Biochemist: Our target is a leucine-rich repeat domain-containing protein from Prevotella, possibly just one domain of it: MTIPNSVTTIGDFAFCFCSGLTSVTIGNSVTTIGDYAFGGCSGLTSVTIPNSVTSIGEFAFQSCSGLTSVSIPNFVTSIGEYAFSHCPGLTSVTIGNSVTSIGDWAFRGCSGLTKLVFLAVEPPTCGEGVFEKVDKTSCQLLVPEESINKYKTADQWKEFLNILGYNGVDDVSVDTPDAVYEVYNLQGVRVGSGMREEEVSAGTLPHGVYILVSPQNRKKLKI

The starting design is a 91-residue minibinder: SERIRRRLRLFLRRIKLLARLLEDGEGSEEELRIQFENLVENVELFFKKNGIPFKFISSKDELSERMEKLREQLERAFERFDDDDFDEFNN

Here is the predicted structure of the unmutated complex.
Amino acid sequence: MTIPNSVTTIGDFAFCFCSGLTSVTIGNSVTTIGDYAFGGCSGLTSVTIPNSVTSIGEFAFQSCSGLTSVSIPNFVTSIGEYAFSHCPGLTSVTIGNSVTSIGDWAFRGCSGLTKLVFLAVEPPTCGEGVFEKVDKTSCQLLVPEESINKYKTADQWKEFLNILGYNGVDDVSVDTPDAVYEVYNLQGVRVGSGMREEEVSAGTLPHGVYILVSPQNRKKLKI
Amino acid sequence: SERIRRRLRLFLRRIKLLARLLEDGEGSEEELRIQFENLVENVELFFKKNGIPFKFISSKDELSERMEKLREQLERAFERFDDDDFDEFNN
């Protein structure tokens, strides 16, 4: 299903319990995903949240049991209470670099979570039980290299046994030194065009993880 | 408080929607049962954090009857917080 680019708000309960919804493409003018907007969408396996989104409501993806991964865009500053509670199928979550707070129980019951990438330099403030029922002994928490010690000492974050630097170099293919990339943030928004990797690293982009796309390759770069 | 009333309204909308889906035969009953049990847990967690006594108790096995019981309990809780004089209600 496609939500048109003319839409600015996905209302509270808009797709609540749409069990037949398997995927959704959200238009690039949406700024708000309302409370319970996708709550109980048990058939939803993927969602692309556009970088126009600044607000994710309470319970917005609660009980999306089929959801396997999600990326929260860089303009989101807070994640609502229960937003992803009871999403046991989530194995991977990536959170953009502007999140400063995470509401109570936001990831409670994400029991399948094995990889959690938080791009914020400062650990977000956690409400009660944010990661309750997450296996913190096996789940990898990937954070900016310069932030590892901050996350190791911050409440709830320090409970993760595997806190590692996210370097963005998981792609095994090798481009030539003069390769140029289209540069996307994790929300899928192009933030650079025709850039060499060294120009991305030396540029003015905020610290974070980016996707570099060439005609032959696609790779992540942490800067 | 207004935050508690707002959350209770969200819970009430949620349970009413689940009950309607069950009555209309939309979605599988097993999926609706899982969604109902998750809602019960969320309600109990919220009330516990806010120091409000609440425990969902139902002797009934039928999902529709359990949903009606939760709705009734939530409506009674909402009426308690719809009054400006909360202390009078407790006396």

How does it sit on the target?

Structural biologist: The structures and binding outcomes here are all predictions, with no experimental measurements behind them. Two binder helices lie across the target's loops. On helix 1, R3, R6 and R7 form salt bridges with an acidic patch, target D35, E58 and E81. Binder L10, F11, R13, R14, L17, L18 and L21 cover an aromatic surface made of target F13, F17, Y36 and F59. Helix 2 runs past target S63, Y82 and H86 to W105 and R108.

Biochemist: Taking that as the working design, is a candidate with R3H, L10A, L18A and L45S likely to hurt the interaction?

Structural biologist: Yes, it is predicted to hurt badly. Binder R3 pairs with target E81, while the leucines cover target F13, F17 and W105. The candidate has no reliable pose, and the damage can't be assigned to one edit.

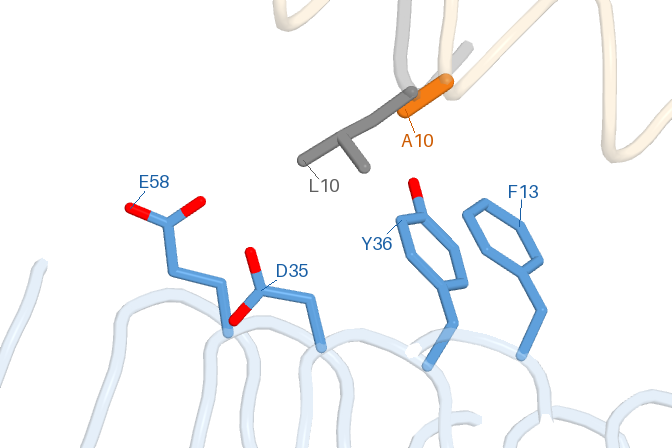
Binder L10A beside target F13, D35, Y36 and E58, with the old side chain gray, the new one orange and target residues blue. Dashes in these pictures mark polar contacts in a single prediction; a bond that most other predictions lack is treated as absent in the text.

Biochemist: Does F46Y make it bind better?

Structural biologist: No, predicted binding stays about the same. Either ring on helix 2 only grazes target Y82 and W105, so the added hydroxyl seems to have little to do. We keep F46.

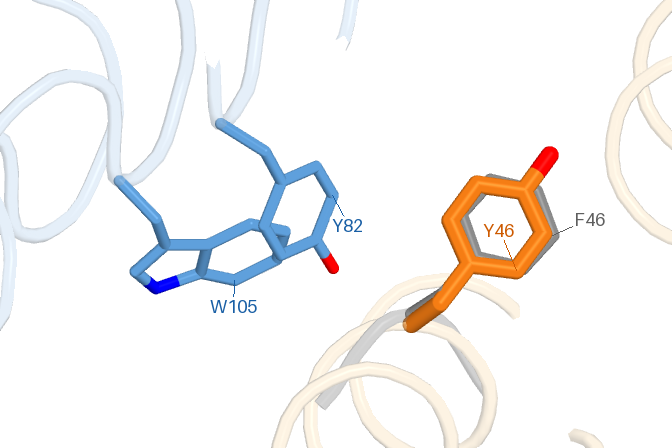
Binder F46Y beside target Y82 and W105.

Biochemist: Does the L45V candidate hold on as well as before?

Structural biologist: No, it is expected to hold on less well. Leucine on helix 2 rests against target W105 and R108, whereas the shorter valine reaches only W105. A salt bridge to target E58 and hydrogen bonds to target S63 and Y82 also disappear. Leucine's reach may help seat the helix, and it stays.

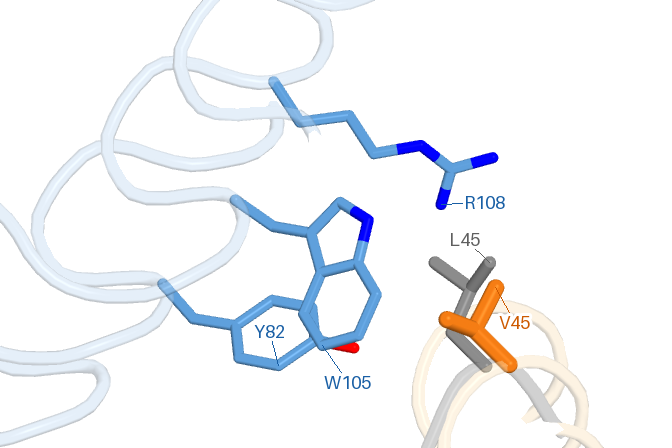
Binder L45V beside target Y82, W105 and R108.

Biochemist: Do L39T, L45T and F46L together gain or lose affinity?

Structural biologist: They lose a great deal of predicted affinity, and no convincing pose remains. Of these helix 2 residues, L39 and F46 only brush the target. That makes losing L45's packing against target W105 and R108 the natural suspect, though it isn't isolated here.

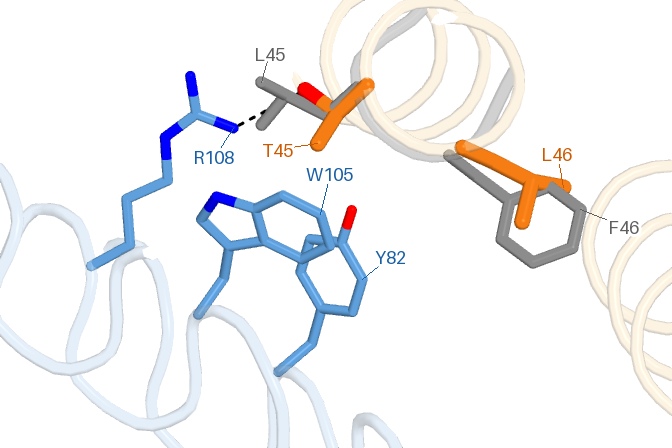
Binder L45T and F46L beside target Y82, W105 and R108.

Biochemist: Does R6E reduce affinity?

Structural biologist: No, computed affinity increases. Arginine on helix 1 bridges to target D35 and E58, while glutamate makes no lasting contact, and binder L10 also loses touch with target D35. The contacts don't explain the gain, but R6E enters the working design.

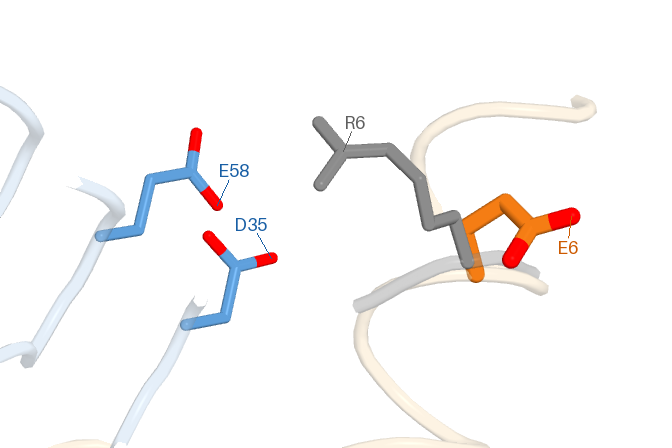
Binder R6E beside target D35 and E58.

Biochemist: Is R14Y likely to hurt the interaction?

Structural biologist: No, it is predicted to help. Arginine on helix 1 lies against target F13 and Y36 and hydrogen-bonds to Y36 and Q62. Tyrosine gives up those bonds here but nestles among target F13, C16, F17 and Y36. A ring probably suits this aromatic cluster better, although neighbouring contacts shift too. We carry R14Y forward.

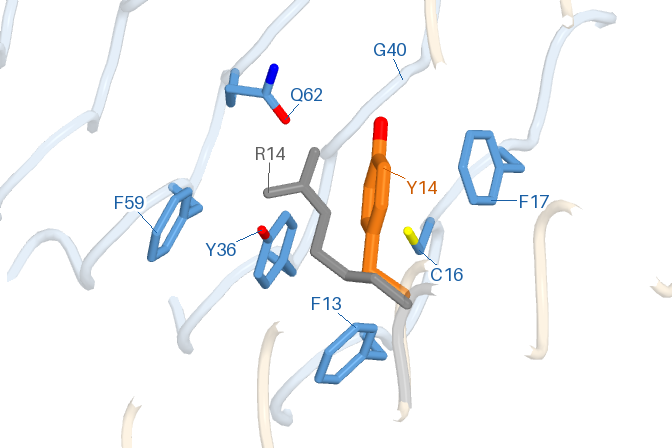
Binder R14Y among target F13, C16, F17, Y36 and Q62.

Biochemist: Do L10D, L18T, E31Q and L45G make it bind better?

Structural biologist: No, modelled binding is far worse, with no dependable pose. Binder E31 only skims target S42, but the leucines cover target F13, F17, Y36, F59 and W105. Stripping that cover, placing aspartate near target D35 and putting flexible glycine in a helix could all contribute.

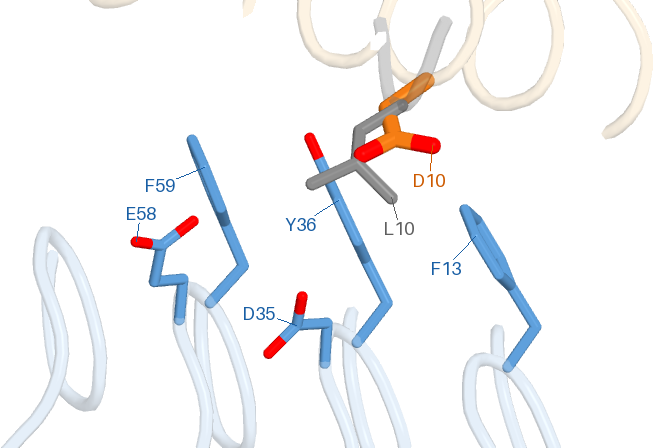
Binder L10D beside target F13, D35, Y36, E58 and F59.

Biochemist: Does the N42L candidate still hold on as well?

Structural biologist: No, its predicted hold is weaker. Asparagine on helix 2 hydrogen-bonds to target H86 and has a backbone hydrogen bond with target Y82. Leucine keeps the backbone bond and touches target F59, Q62, Y82, S85 and H86. However, the H86 bond goes, and binder L10 leaves target F59. Those losses may outweigh the broader packing in this setting, so N42 stays.

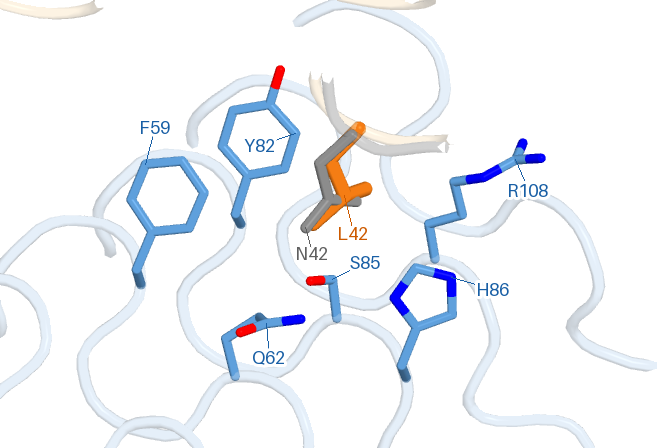
Binder N42L beside target F59, Q62, Y82, S85 and H86.

Biochemist: Does L17F gain or lose affinity?

Structural biologist: It loses predicted affinity. Leucine on helix 1 meets target F13, C16 and F17, but the new ring misses F13. Binder Q35 also loses its hydrogen bond to the backbone of target S63. The rigid ring may fit less comfortably, and we keep leucine.

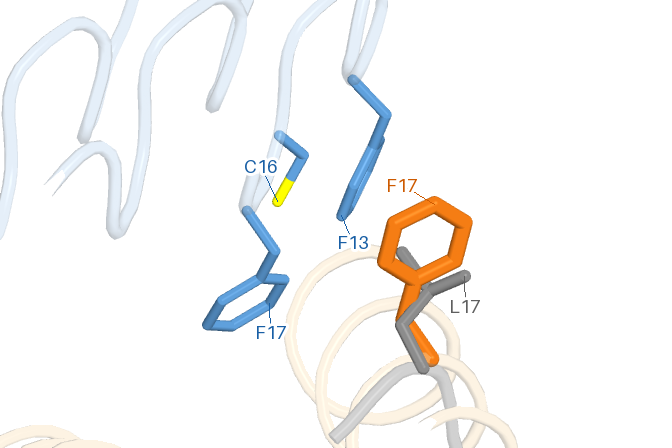
Binder L17F beside target F13, C16 and F17.

Biochemist: Do R13I, L17A, L18F and N42R reduce affinity?

Structural biologist: Yes, computed affinity falls sharply. The first three edits reshape the surface facing target F13 and F17, and the fourth replaces a hydrogen-bond partner of target H86 with a long, charged side chain. Without a trustworthy pose, their effects can't be traced.

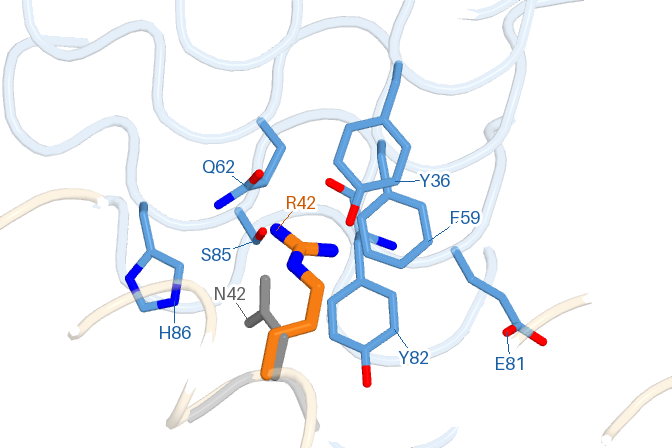
Binder N42R, laid onto the earlier design's pose, beside target F59, Q62, Y82 and H86.

Biochemist: Are Y14L, L17A and L39F likely to hurt?

Structural biologist: Yes, they are expected to weaken binding. Binder position 14 loses target C16, position 17 retains only target F17, and position 39 loses its glancing contact with target Y36. Thinner packing over the aromatic cluster is a plausible cause. The working design stands.

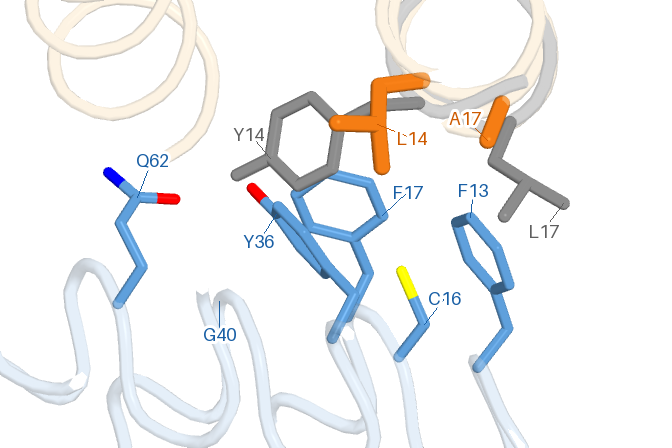
Binder Y14L and L17A beside target F13, C16, F17 and Y36.

Biochemist: Does L18M improve binding?

Structural biologist: No, predicted binding is about level. Methionine on helix 1 leans on target F17 as leucine does, suggesting that either hydrophobic chain serves. We keep L18.

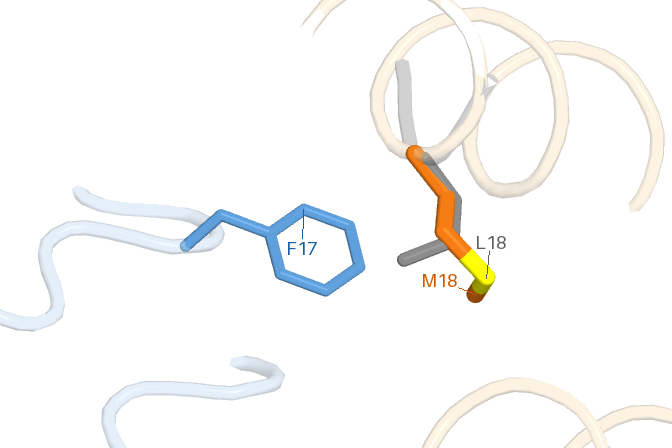
Binder L18M beside target F17.

Biochemist: With L21R, E41D and K69L, does it hold on as well?

Structural biologist: Yes, and it is predicted to hold even better. Arginine keeps position 21 against target F17. The shorter aspartate retains the hydrogen bond to target H86 and the salt bridge to R108, but loses the one to K133. Binder position 69, on helix 3, has no stable contact either way. Elsewhere, binder E31 gains a hydrogen bond to target S42, and binder Q35 switches from target S63 to the backbone of G40. No edit earns the credit alone, and all three join the working design.

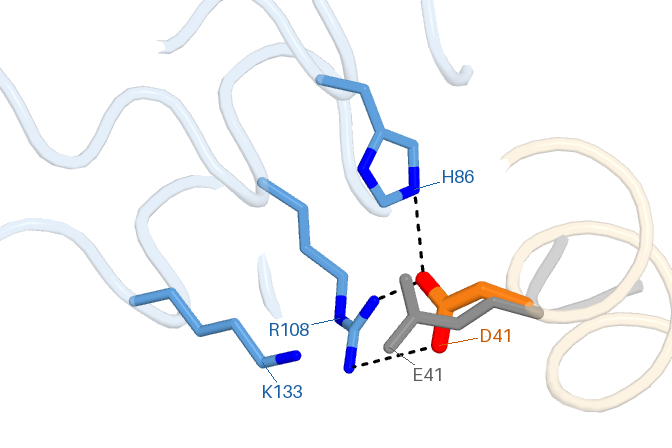
Binder E41D beside target H86, R108 and K133.

Biochemist: Does S28P gain or lose affinity?

Structural biologist: Neither, by prediction. This binder loop position makes no persistent target contact as serine or proline, so S28 stays.

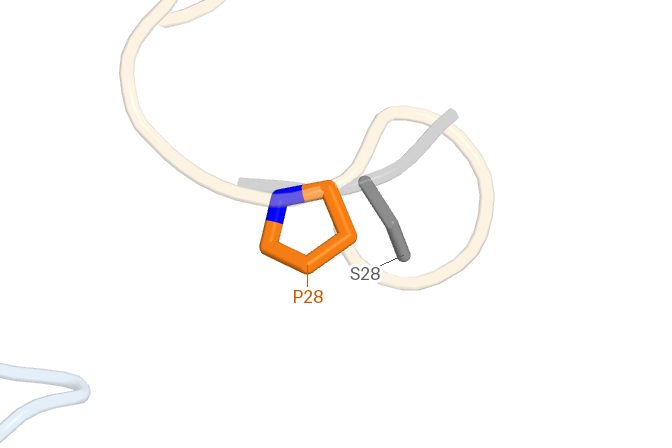
Binder S28P, with no target residue close enough to be drawn.

Biochemist: Do R3N, Y14F and D41N reduce affinity?

Structural biologist: Yes, modelled affinity decreases. Binder position 3 loses its salt bridge to target E81. In the working design, Y14 now hydrogen-bonds to target Q62, and phenylalanine keeps the packing without that bond. D41N trades the salt bridge with target R108 for a hydrogen bond and loses the bond to target H86. Any of these polar losses could matter, and none of the edits is kept.

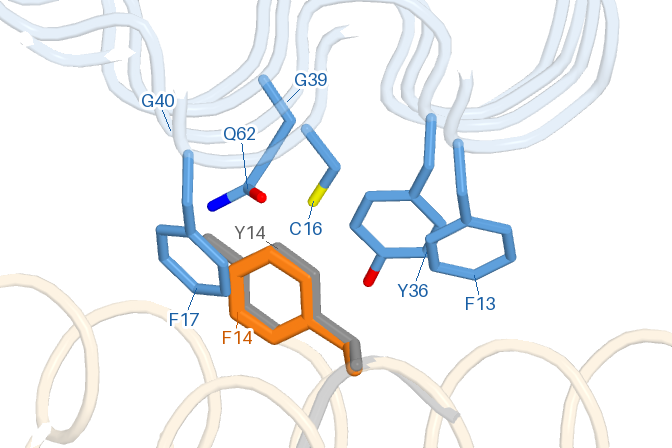
Binder Y14F beside target F13, C16, F17, Y36 and Q62.

Biochemist: Are E6K, R7I, D24N and N42L likely to hurt the interaction?

Structural biologist: No, together they are predicted to help. Binder K6 restores salt bridges to target D35 and E58. I7 gives up arginine's bridges to target E58 and E81 but packs against E58 and F59. Binder position 24 stays out of steady contact. L42 exchanges hydrogen bonds for packing across target F59, Q62, Y82, S85 and H86. Since N42L alone is unfavorable in the earlier setting, either its surroundings matter or the other edits offset it. All four are carried forward.

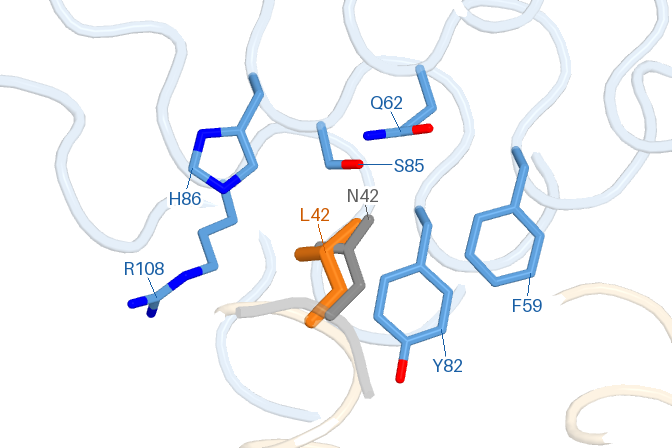
Binder N42L among target F59, Q62, Y82, S85 and H86.

Biochemist: Do L17M, S58G and F86P make it bind better?

Structural biologist: No, computed binding stays about the same. Methionine adds target C16 to leucine's contacts with target F13 and F17, while neither binder loop position engages the target before or after. The working design is unchanged.

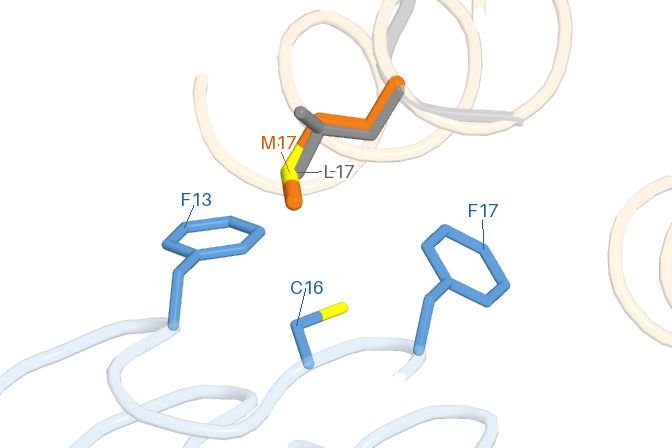
Binder L17M beside target F13, C16 and F17.

Biochemist: With R3N, F11I, R21K and L42I, does it still hold on as well?

Structural biologist: No, its predicted hold is far weaker, and no credible pose emerges. The edits remove the charge that pairs with target E58 and E81, and alter side chains lying on target F59, F17 and Y82. Several supports change at once, so the cause is unresolved.

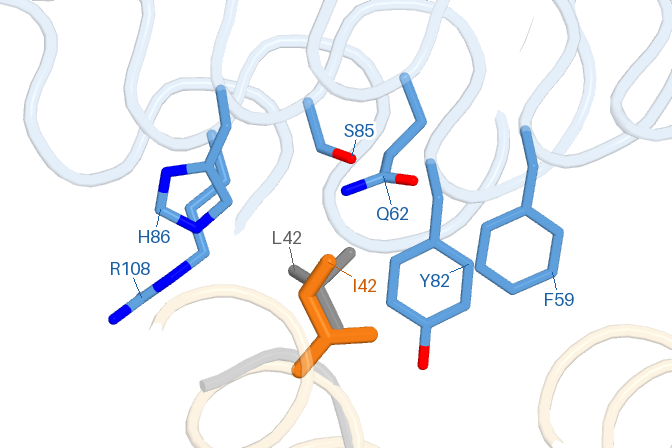
Binder L42I, laid onto the earlier design's pose, beside target F59, Q62, Y82 and H86.

Biochemist: Which design comes out best?

Structural biologist: The one carrying R6K, R7I, R14Y, L21R, D24N, E41D, N42L and K69L, which is predicted to bind far better than the start: SERIRKILRLFLRYIKLLARRLENGEGSEEELRIQFENLVDLVELFFKKNGIPFKFISSKDELSERMELLREQLERAFERFDDDDFDEFNN

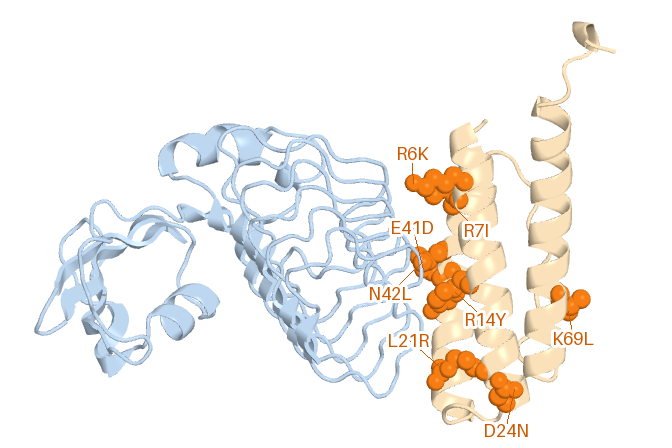
The whole final complex, with the target pale blue, the binder pale orange and side chains that differ from the start as orange spheres.

Biochemist: What does this target want from a binder?

Structural biologist: The predictions favor well-fitted packing over its aromatic loops, with polar contacts around it. On helix 1, the clearest case is tyrosine at 14, among target F13, C16, F17 and Y36. Binder L10, F11, L17 and L18 surround it, and methionine appears tolerated at 17 and 18. On helix 2, they favor leucine at 45, spanning target W105 and R108. Leucine at 42 is supported only alongside other edits.

The best design also sets R3 and K6 against the target's acidic patch, D41 against target R108 and K49 against target D104. Charge matching is only a guide, since glutamate at binder position 6 is predicted to beat arginine. The predictions argue against shortening binder L45, putting phenylalanine at binder position 17, or replacing several interface leucines with small or polar side chains at once.